How does an antibody grip a surface where acids and bases lie side by side, with only small nonpolar patches between them? This largely helical site on the reactive intermediate/imine deaminase of Nitrospina sp. poses that problem, since covering a charge costs it favorable contact with water. All structures and binding effects described here are computed, and none is measured.

Target sequence: MEMVTGSIEIETEKVLQNLEAILMKDGLNLTHVIKTTVYLSDLGDFSKMNQVYEKFFADNRPARACVQVAALPKGAKVEIDAIAHS

Starting antibody Fv: VH: QVQLVQSGAEVKKPGASVKVSCKASGYTFTDGLISWVRQAPGQGIEWMGWIEPDSDVTNYAQKVQGRVTMTTDRSTSTAYMDLRSLRSDDTAVYYCARRYYGDSGSDGLYEGMDVWGQGTTVTVSS VL: DVVMTQSPLSLPVTLGQPASISCRSSQSLVGYYARSALNWFQQRPGQSPRRLIYKVSDRASGVPDRFSGSGSGTDFTLKISRVEAEDVGFYYCMQGWLLDYTFGGGTKVEIK

Computed backbone of the complex, before any changes:
Amino acid sequence: MEMVTGSIEIETEKVLQNLEAILMKDGLNLTHVIKTTVYLSDLGDFSKMNQVYEKFFADNRPARACVQVAALPKGAKVEIDAIAHS
Amino acid sequence: QVQLVQSGAEVKKPGASVKVSCKASGYTFTDGLISWVRQAPGQGIEWMGWIEPDSDVTNYAQKVQGRVTMTTDRSTSTAYMDLRSLRSDDTAVYYCARRYYGDSGSDGLYEGMDVWGQGTTVTVSS
Amino acid sequence: DVVMTQSPLSLPVTLGQPASISCRSSQSLVGYYARSALNWFQQRPGQSPRRLIYKVSDRASGVPDRFSGSGSGTDFTLKISRVEAEDVGFYYCMQGWLLDYTFGGGTKVEIK
Repeated sequence: MEMVTGSIEIETEKVLQNLEAILMKDGLNLTHVIKTTVYLSDLGDFSKMNQVYEKFFADNRPARACVQVAALPKGAKVEIDAIAHS
Repeated sequence: QVQLVQSGAEVKKPGASVKVSCKASGYTFTDGLISWVRQAPGQGIEWMGWIEPDSDVTNYAQKVQGRVTMTTDRSTSTAYMDLRSLRSDDTAVYYCARRYYGDSGSDGLYEGMDVWGQGTTVTVSS
Repeated sequence: DVVMTQSPLSLPVTLGQPASISCRSSQSLVGYYARSALNWFQQRPGQSPRRLIYKVSDRASGVPDRFSGSGSGTDFTLKISRVEAEDVGFYYCMQGWLLDYTFGGGTKVEIK
């Protein structure tokens, strides 16, 4: 079992780097993302999450929803799903 | 002025432990990471791990996993690296370096180790 | 794990002439778009390393414009347009994919 720990900045960076890696395996990149959904365990983390998020989506700003959830797997602070197309 | 100031040189025997300190000033200590790296005589730089002061989360390089403990004291803005079971090939200069989160448009999350300590020489000899 | 390979290991240069240092990663870094994982450091004799370049090509504060970085994917280059005496020392690339840092082996720049 992998413990997901660290501040919201560390977790957001890892989530977005992993998302980019997944897209690149399919011949895509972050500019092909048209929609994201950000799940936070605590909406109080939004500002710090967004500072990291904006660096990854500086050149392309997909439609975004952000919601607070009761919990995330393994105690994570953030998860991000994306929809992309070419 | 952002600074990282490290503790003084250490001479140790094989099997002992060493604890190096790194005192930060001039920035918000909890807004980043402290990495520890080392440089053996005549060799390149090897990353040992980092700690995030805000969360106390650590990430250790595989080669030192199990022998290293990184901690912080937020009240003094000081990071510590404790390396146990010392061997002669642990002889090196040990550096701390920060990765600062920053704000939008500054040196940020895409780069590491923007400020370095002065280094701490650890010599392990019988 | 990502391996960073630098070349050359030693680079004797004439003052005022250009220098070029190569860094190659064993796998593509953070995707071509992000490029955020690639940094360059300078270590002058007897000193701590200092950051020169981040995000492949962005100069750190106080770094002269004779230093430039470029590259993408697996191949990255640090250039010094006109080498000065103060540029003597070691140069290292570093990647930080998923916050697991790896340094290149280093390149010694010296005046011939």

Numbering runs sequentially along each chain. Antibody residues are marked heavy or light, and all others belong to the target. Each candidate makes swaps in the baseline, the best design so far.

What happens with heavy Leu109→Trp in CDR-H3 and light Val30→Ile in CDR-L1?

Result: The candidate ranks better and becomes the baseline. The leucine rested against target Val52 and Lys55, whereas the tryptophan only grazes Lys55. The isoleucine makes fuller nonpolar contact with Met24, which may help, though neither swap is tested alone.

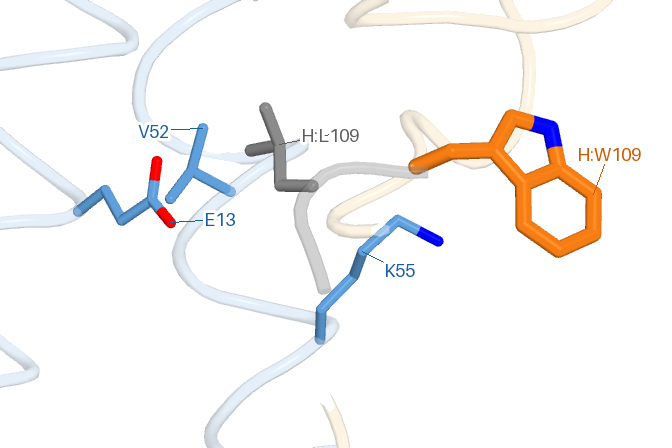
Heavy Leu109→Trp with target Glu13, Val52 and Lys55; close-ups show the old side chain gray, the new one orange and target residues blue. Only one of the repeated predictions is pictured each time, with dashes for its possible hydrogen bonds; the text goes by what most predictions agree on, which may be fewer bonds.

How do heavy Asp54→Lys, Val57→Glu and Glu111→Tyr fare alongside light Tyr32→Gly?

Result: This is a predicted gain, and all four carry forward. In CDR-H2, heavy Lys54 forms a salt bridge with target Glu9, and heavy Glu57 adds one with Lys14, plus a hydrogen bond to the Gly6 backbone. Heavy Tyr111 hydrogen-bonds to Gln17, where the glutamate had no lasting partner. Light Gly32 keeps its backbone bond to Glu20. Complementary charges plausibly contribute.

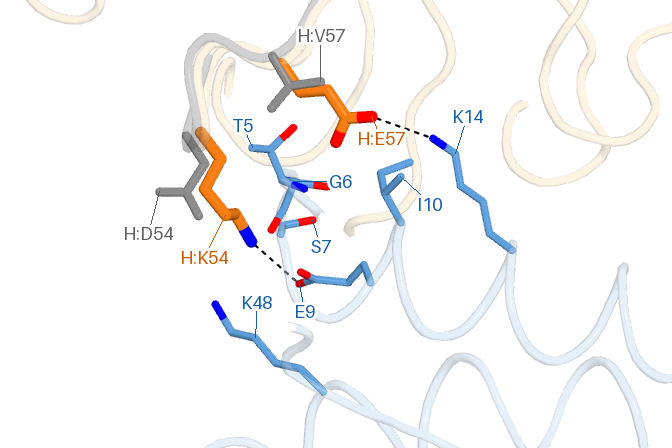
Heavy Val57→Glu and Asp54→Lys with target Gly6, Ser7, Glu9 and Lys14.

What about heavy Lys54→Glu and Tyr101→Thr with light Leu99→Val?

Result: It ranks far worse, and the model cannot place it reliably. The swaps put an acid where lysine paired with target Glu9 and shrink side chains that lay against Ile10. Either change could be costly.

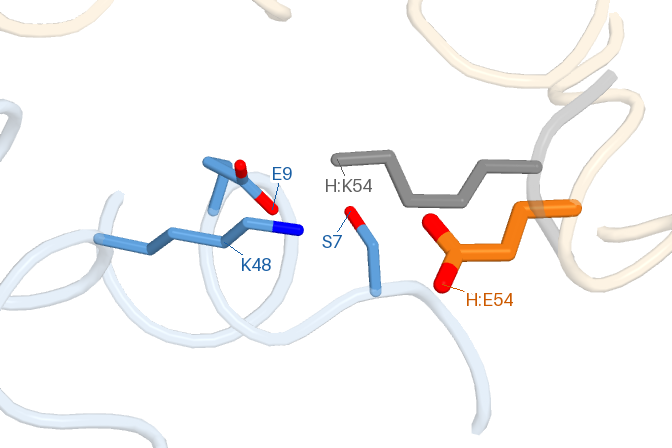
Heavy Lys54→Glu with target Ser7, Glu9 and Lys48.

What follows from heavy Arg99→Tyr and Tyr101→Leu, plus light Ile30→Arg and Tyr33→Glu?

Result: By the model, this candidate is far less likely to bind, and its position is uncertain. It removes the arginine paired with target Glu13 and turns light Tyr33, another partner of Glu13, into an acid. Attraction may give way to repulsion.

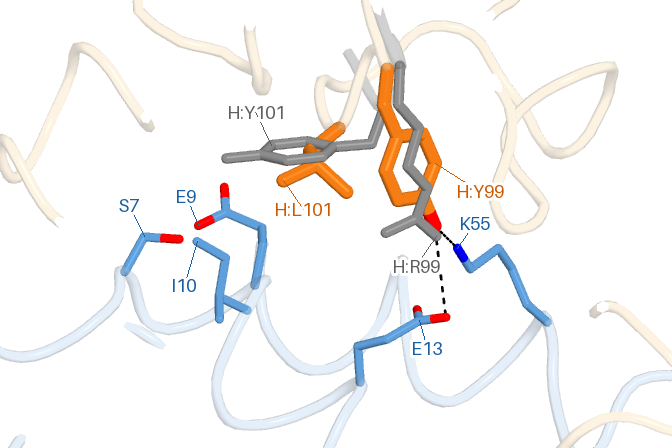
Heavy Tyr101→Leu and Arg99→Tyr with target Glu9, Ile10 and Glu13.

And if heavy Ser55→Gln and Tyr101→Leu accompany light Tyr33→Glu and Leu99→Phe?

Result: The predicted loss is large, with no dependable structure to inspect. The original residues touched the target from Gly6 and Ile10 across to Phe56. Keeping heavy Arg99 is evidently not enough, but no single swap can be blamed.

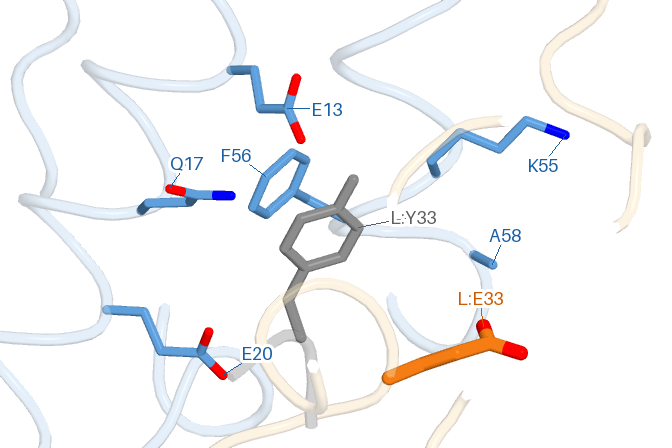
Light Tyr33→Glu, overlaid on the earlier design's pose, with target Glu13, Gln17 and Phe56.

What does light Gly31→Asn do alone?

Result: It ranks worse. The glycine brushed target Glu20, Met24 and Asn29, while the asparagine holds no contact. Elsewhere, heavy Glu52 leaves Ile10 and heavy Tyr101 gains a hydrogen bond to Ser7. Glycine may permit a CDR-L1 shape that a larger residue disturbs.

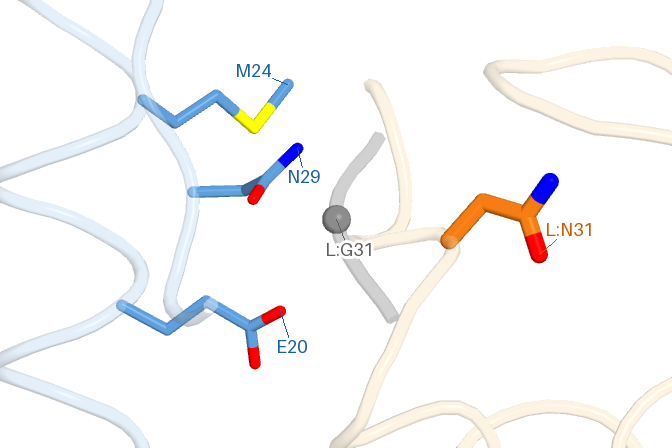
Light Gly31→Asn with target Glu20, Met24 and Asn29.

How does heavy Leu33→Thr, in CDR-H1, compare?

Result: It is a better predicted binder and the new baseline. The smaller, more polar threonine only skims target Ile10, which leucine pressed against. Heavy Tyr101 and light Leu99 also leave Ile10, while heavy Glu57 gains a hydrogen bond to Thr5, and heavy Tyr110 and light Tyr33 settle against Lys55. The benefit may come from this wider adjustment.

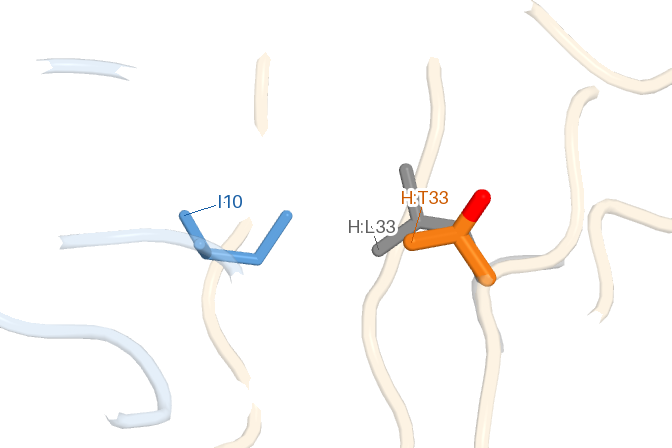
Heavy Leu33→Thr with target Ile10.

What comes of heavy Tyr111→Arg in CDR-H3?

Result: The model finds it less likely to bind. The arginine trades tyrosine's hydrogen bond to target Gln17 for a salt bridge with Glu13, and light Tyr33 loses its backbone bond to Glu20. With heavy Arg99 already serving Glu13, another positive charge may add too little to cover the losses.

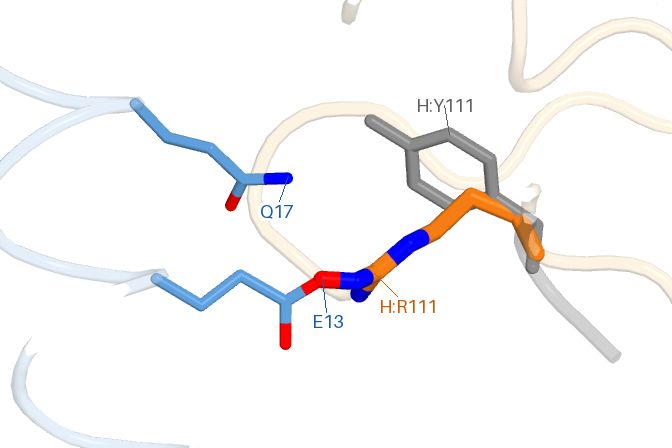
Heavy Tyr111→Arg with target Glu13 and Gln17.

Where does light Tyr33→Ala land?

Result: It ranks about the same, so the baseline keeps tyrosine. Alanine gives up the hydrogen bond to target Glu13 and much of the ring's packing, but still touches Phe56 and bonds to Glu20 through its backbone. New contacts elsewhere, including a backbone bond from light Leu98 to Gln17, may compensate.

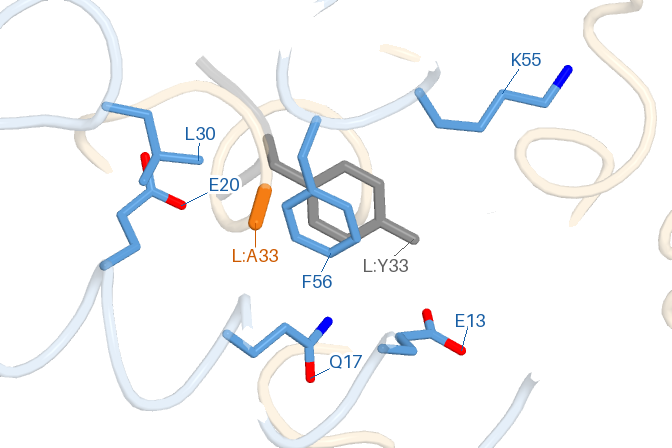
Light Tyr33→Ala with target Glu13, Gln17, Glu20 and Phe56.

What if heavy Tyr101→Leu is paired with light Leu98→Val in CDR-L3?

Result: The pair makes a far poorer predicted binder. Heavy Leu101 lies against target Ile10 instead of Glu9, and the shorter light Val98 scarcely reaches Gln17. Side-chain reach may matter at either position, but the effects cannot be separated.

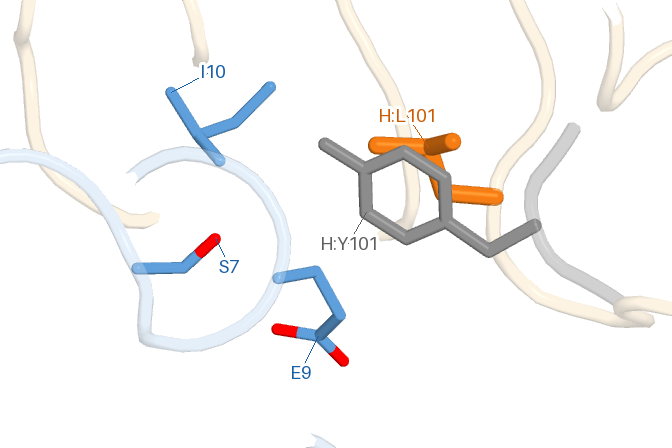
Heavy Tyr101→Leu with target Ser7, Glu9 and Ile10.

How does heavy Asp107→Leu fare?

Result: This is a predicted loss. A salt bridge from CDR-H3 to target Lys55 becomes simple packing, and light Tyr33 loses touch with that lysine. Leucine can cover the lysine's carbon chain but cannot balance its charge, a likely reason for the drop.

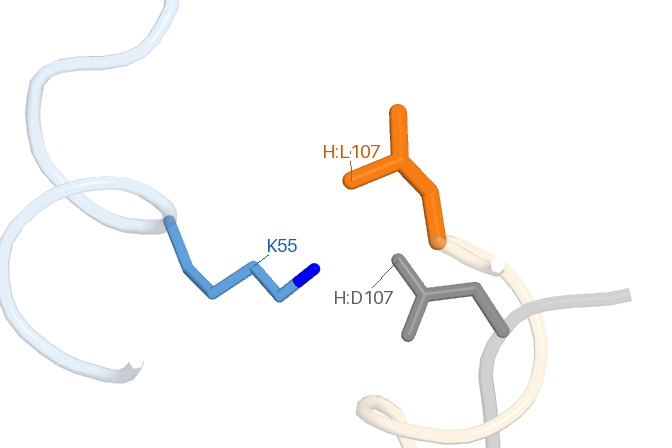
Heavy Asp107→Leu with target Lys55, the old binder overlaid on the new pose.

What is the effect of heavy Arg99→Asn?

Result: The candidate ranks far worse. Short, neutral asparagine loses the salt bridge to target Glu13 and finds no substitute, while contacts with Val52 and Glu20 slip elsewhere. Because the swap comes alone, it is good evidence that the model depends on this arginine.

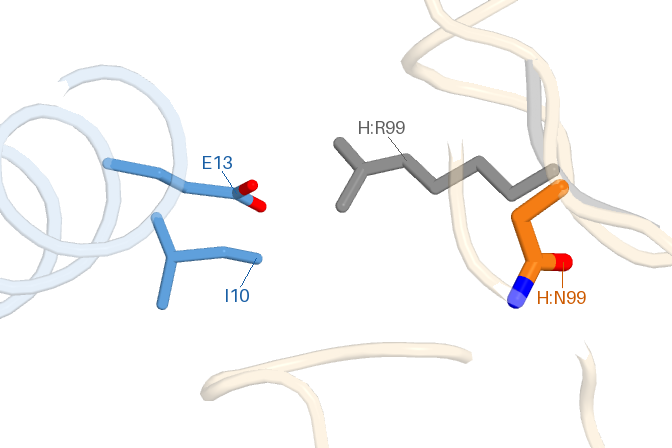
Heavy Arg99→Asn with target Ile10 and Glu13.

What do heavy Tyr101→Lys and Tyr111→His do with light Leu99→Ile?

Result: They bring a large predicted loss, without a trustworthy placement. The old residues met target Glu9, Glu13, Lys14 and Gln17. Lysine near Glu9 looks complementary, but charge matching may not make up for changed shapes along this helix.

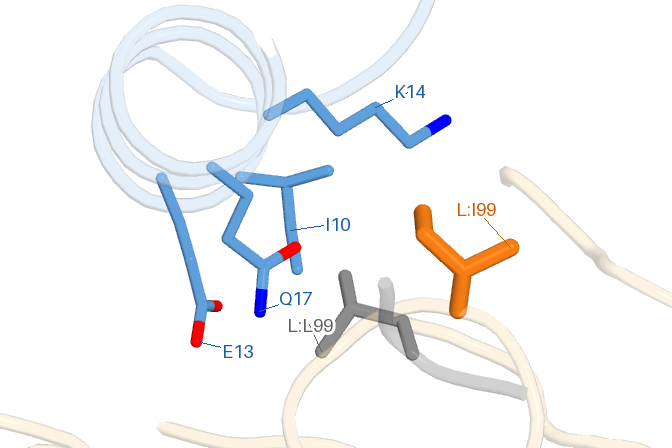
Light Leu99→Ile, overlaid on the earlier design's pose, with target Ile10, Glu13, Lys14 and Gln17.

How about heavy Lys54→Asp, Glu57→Phe, Arg99→Glu and Asp107→Ser together?

Result: Binding is far less likely, by the model. The salt bridges to target Glu9, Lys14, Glu13 and Lys55 all vanish, and heavy Asp54 sits near the like charge of Glu9. Phenylalanine's packing against Val4, Thr5 and Gly6 apparently cannot compensate.

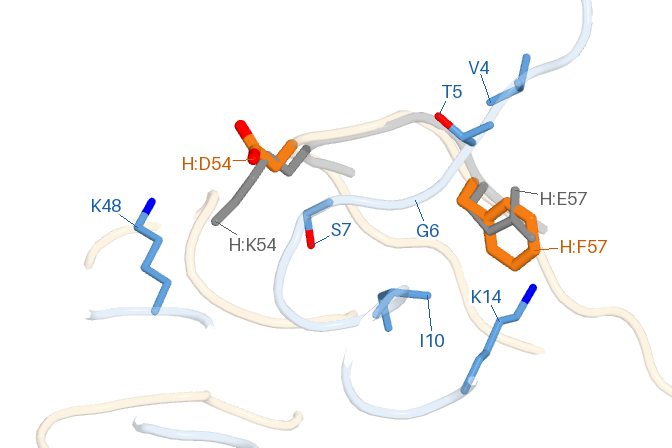
Heavy Glu57→Phe and Lys54→Asp with target Val4, Thr5, Gly6 and Lys14.

What happens when heavy Glu52→Phe and Glu57→Phe join light Tyr33→Asn?

Result: It is a far poorer predicted binder, with no clear docking arrangement. The glutamates hydrogen-bonded to target Ser7 and Thr5, which phenylalanine side chains cannot do. That loop probably prefers polar partners, although the light-chain swap may also contribute.

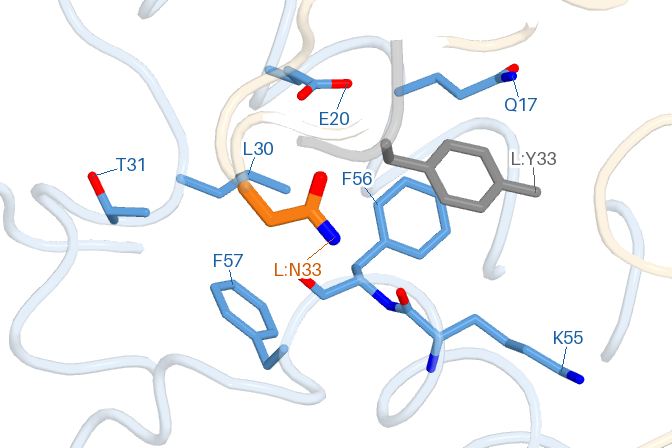
Light Tyr33→Asn, overlaid on the earlier design's pose, with target Gln17, Glu20 and Phe56.

Where do heavy Trp50→Ser and Arg99→Tyr lead, with light Ser28→Glu?

Result: The ranking is far worse and the complex unresolved. Heavy Trp50 covered target Ile10, while light Ser28 only brushed Met24. Losing the arginine that pairs with Glu13 could explain much of this, given the earlier asparagine swap.

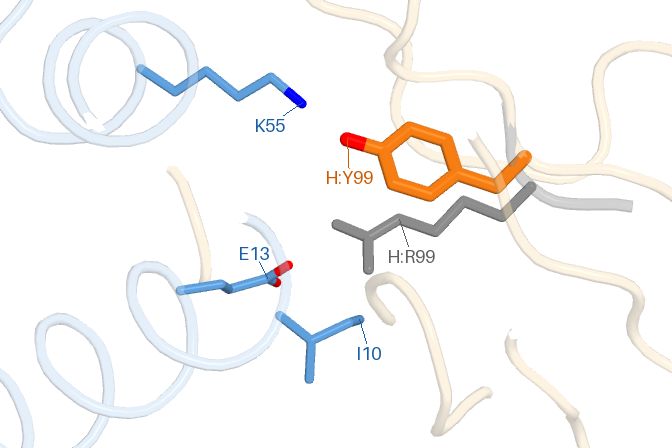
Heavy Arg99→Tyr with target Ile10, Glu13 and Lys55.

What does heavy Ser55→Arg do in CDR-H2?

Result: It ranks worse. Arginine extends the contact from target Gly6 to Ser7 but approaches the positive Lys77, and heavy Glu57 loses its hold on Thr5. Repulsion and crowding are both plausible causes.

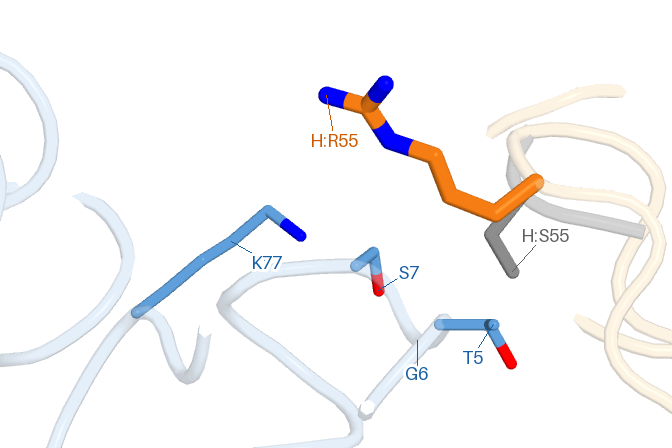
Heavy Ser55→Arg with target Thr5, Gly6, Ser7 and Lys77.

How do heavy Ser106→Arg and Trp109→Pro fare with light Asp100→Ser?

Result: The model rates this candidate more likely to bind, and all three swaps are kept. None of the new residues steadily touches the target, and tryptophan's packing against Glu13, Val52 and Lys55 is gone. Elsewhere, light Trp97 gains a hydrogen bond to Glu20 and light Leu98 regains its backbone bond to Gln17. The swapped residues' own contacts do not explain the gain, which may reflect loop shape.

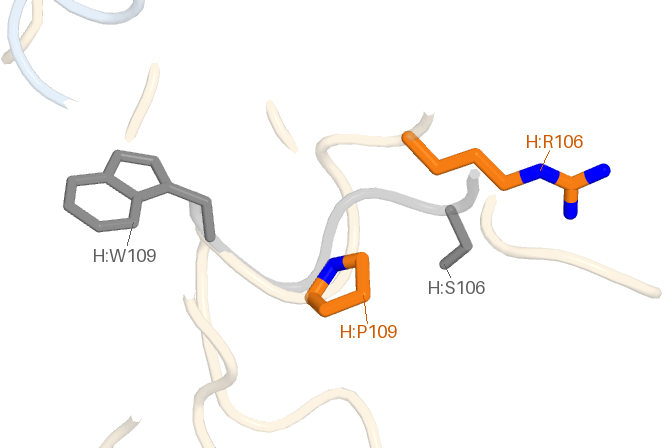
Heavy Trp109→Pro and Ser106→Arg, the old binder overlaid on the new pose, with no target residue close enough to draw.

That candidate is the best overall, ranking far better than the start, with a confidently predicted interface.

Final sequence: VH: QVQLVQSGAEVKKPGASVKVSCKASGYTFTDGTISWVRQAPGQGIEWMGWIEPKSDETNYAQKVQGRVTMTTDRSTSTAYMDLRSLRSDDTAVYYCARRYYGDSGRDGPYYGMDVWGQGTTVTVSS VL: DVVMTQSPLSLPVTLGQPASISCRSSQSLIGGYARSALNWFQQRPGQSPRRLIYKVSDRASGVPDRFSGSGSGTDFTLKISRVEAEDVGFYYCMQGWLLSYTFGGGTKVEIK

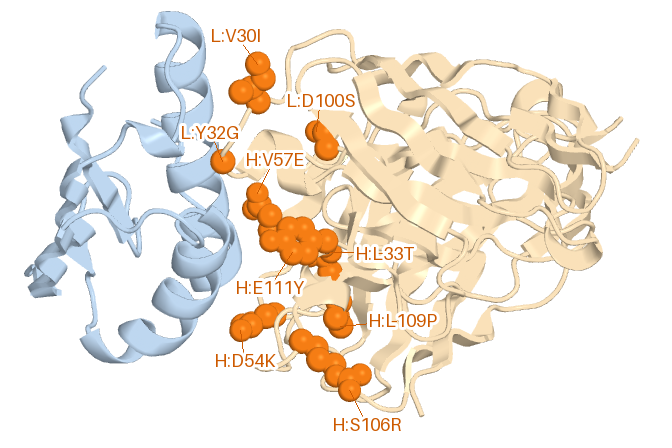
The final complex, with the target pale blue, the binder pale orange and side chains that differ from the start as orange spheres.

The predictions favor a binder that answers this site's charges individually. The clearest need is the long, positive heavy Arg99 opposite target Glu13. Heavy Lys54 opposite Glu9 and heavy Glu57 opposite Lys14 fit the pattern, though neither is tested alone. Near Lys55, heavy Asp107 is preferred to leucine, even though the final model shows packing there without a salt bridge.

Around these charges, the favored design has heavy Glu52 hydrogen-bonding to Ser7, aromatic heavy Trp50 and Tyr101 against Ile10 and Glu9, and light Trp97, Leu98 and Leu99 laying bulky nonpolar side chains along the helix. The CDR-L1 backbone holds Glu20, while the ring of light Tyr33 appears optional. Small residues suit heavy positions 33 and 55 and light position 31. The predictions argue against removing heavy Arg99, putting arginine at heavy positions 55 or 111, and trading charge partners for nonpolar bulk. Every candidate that replaces heavy Tyr101 also ranks far worse, though always in the company of other swaps.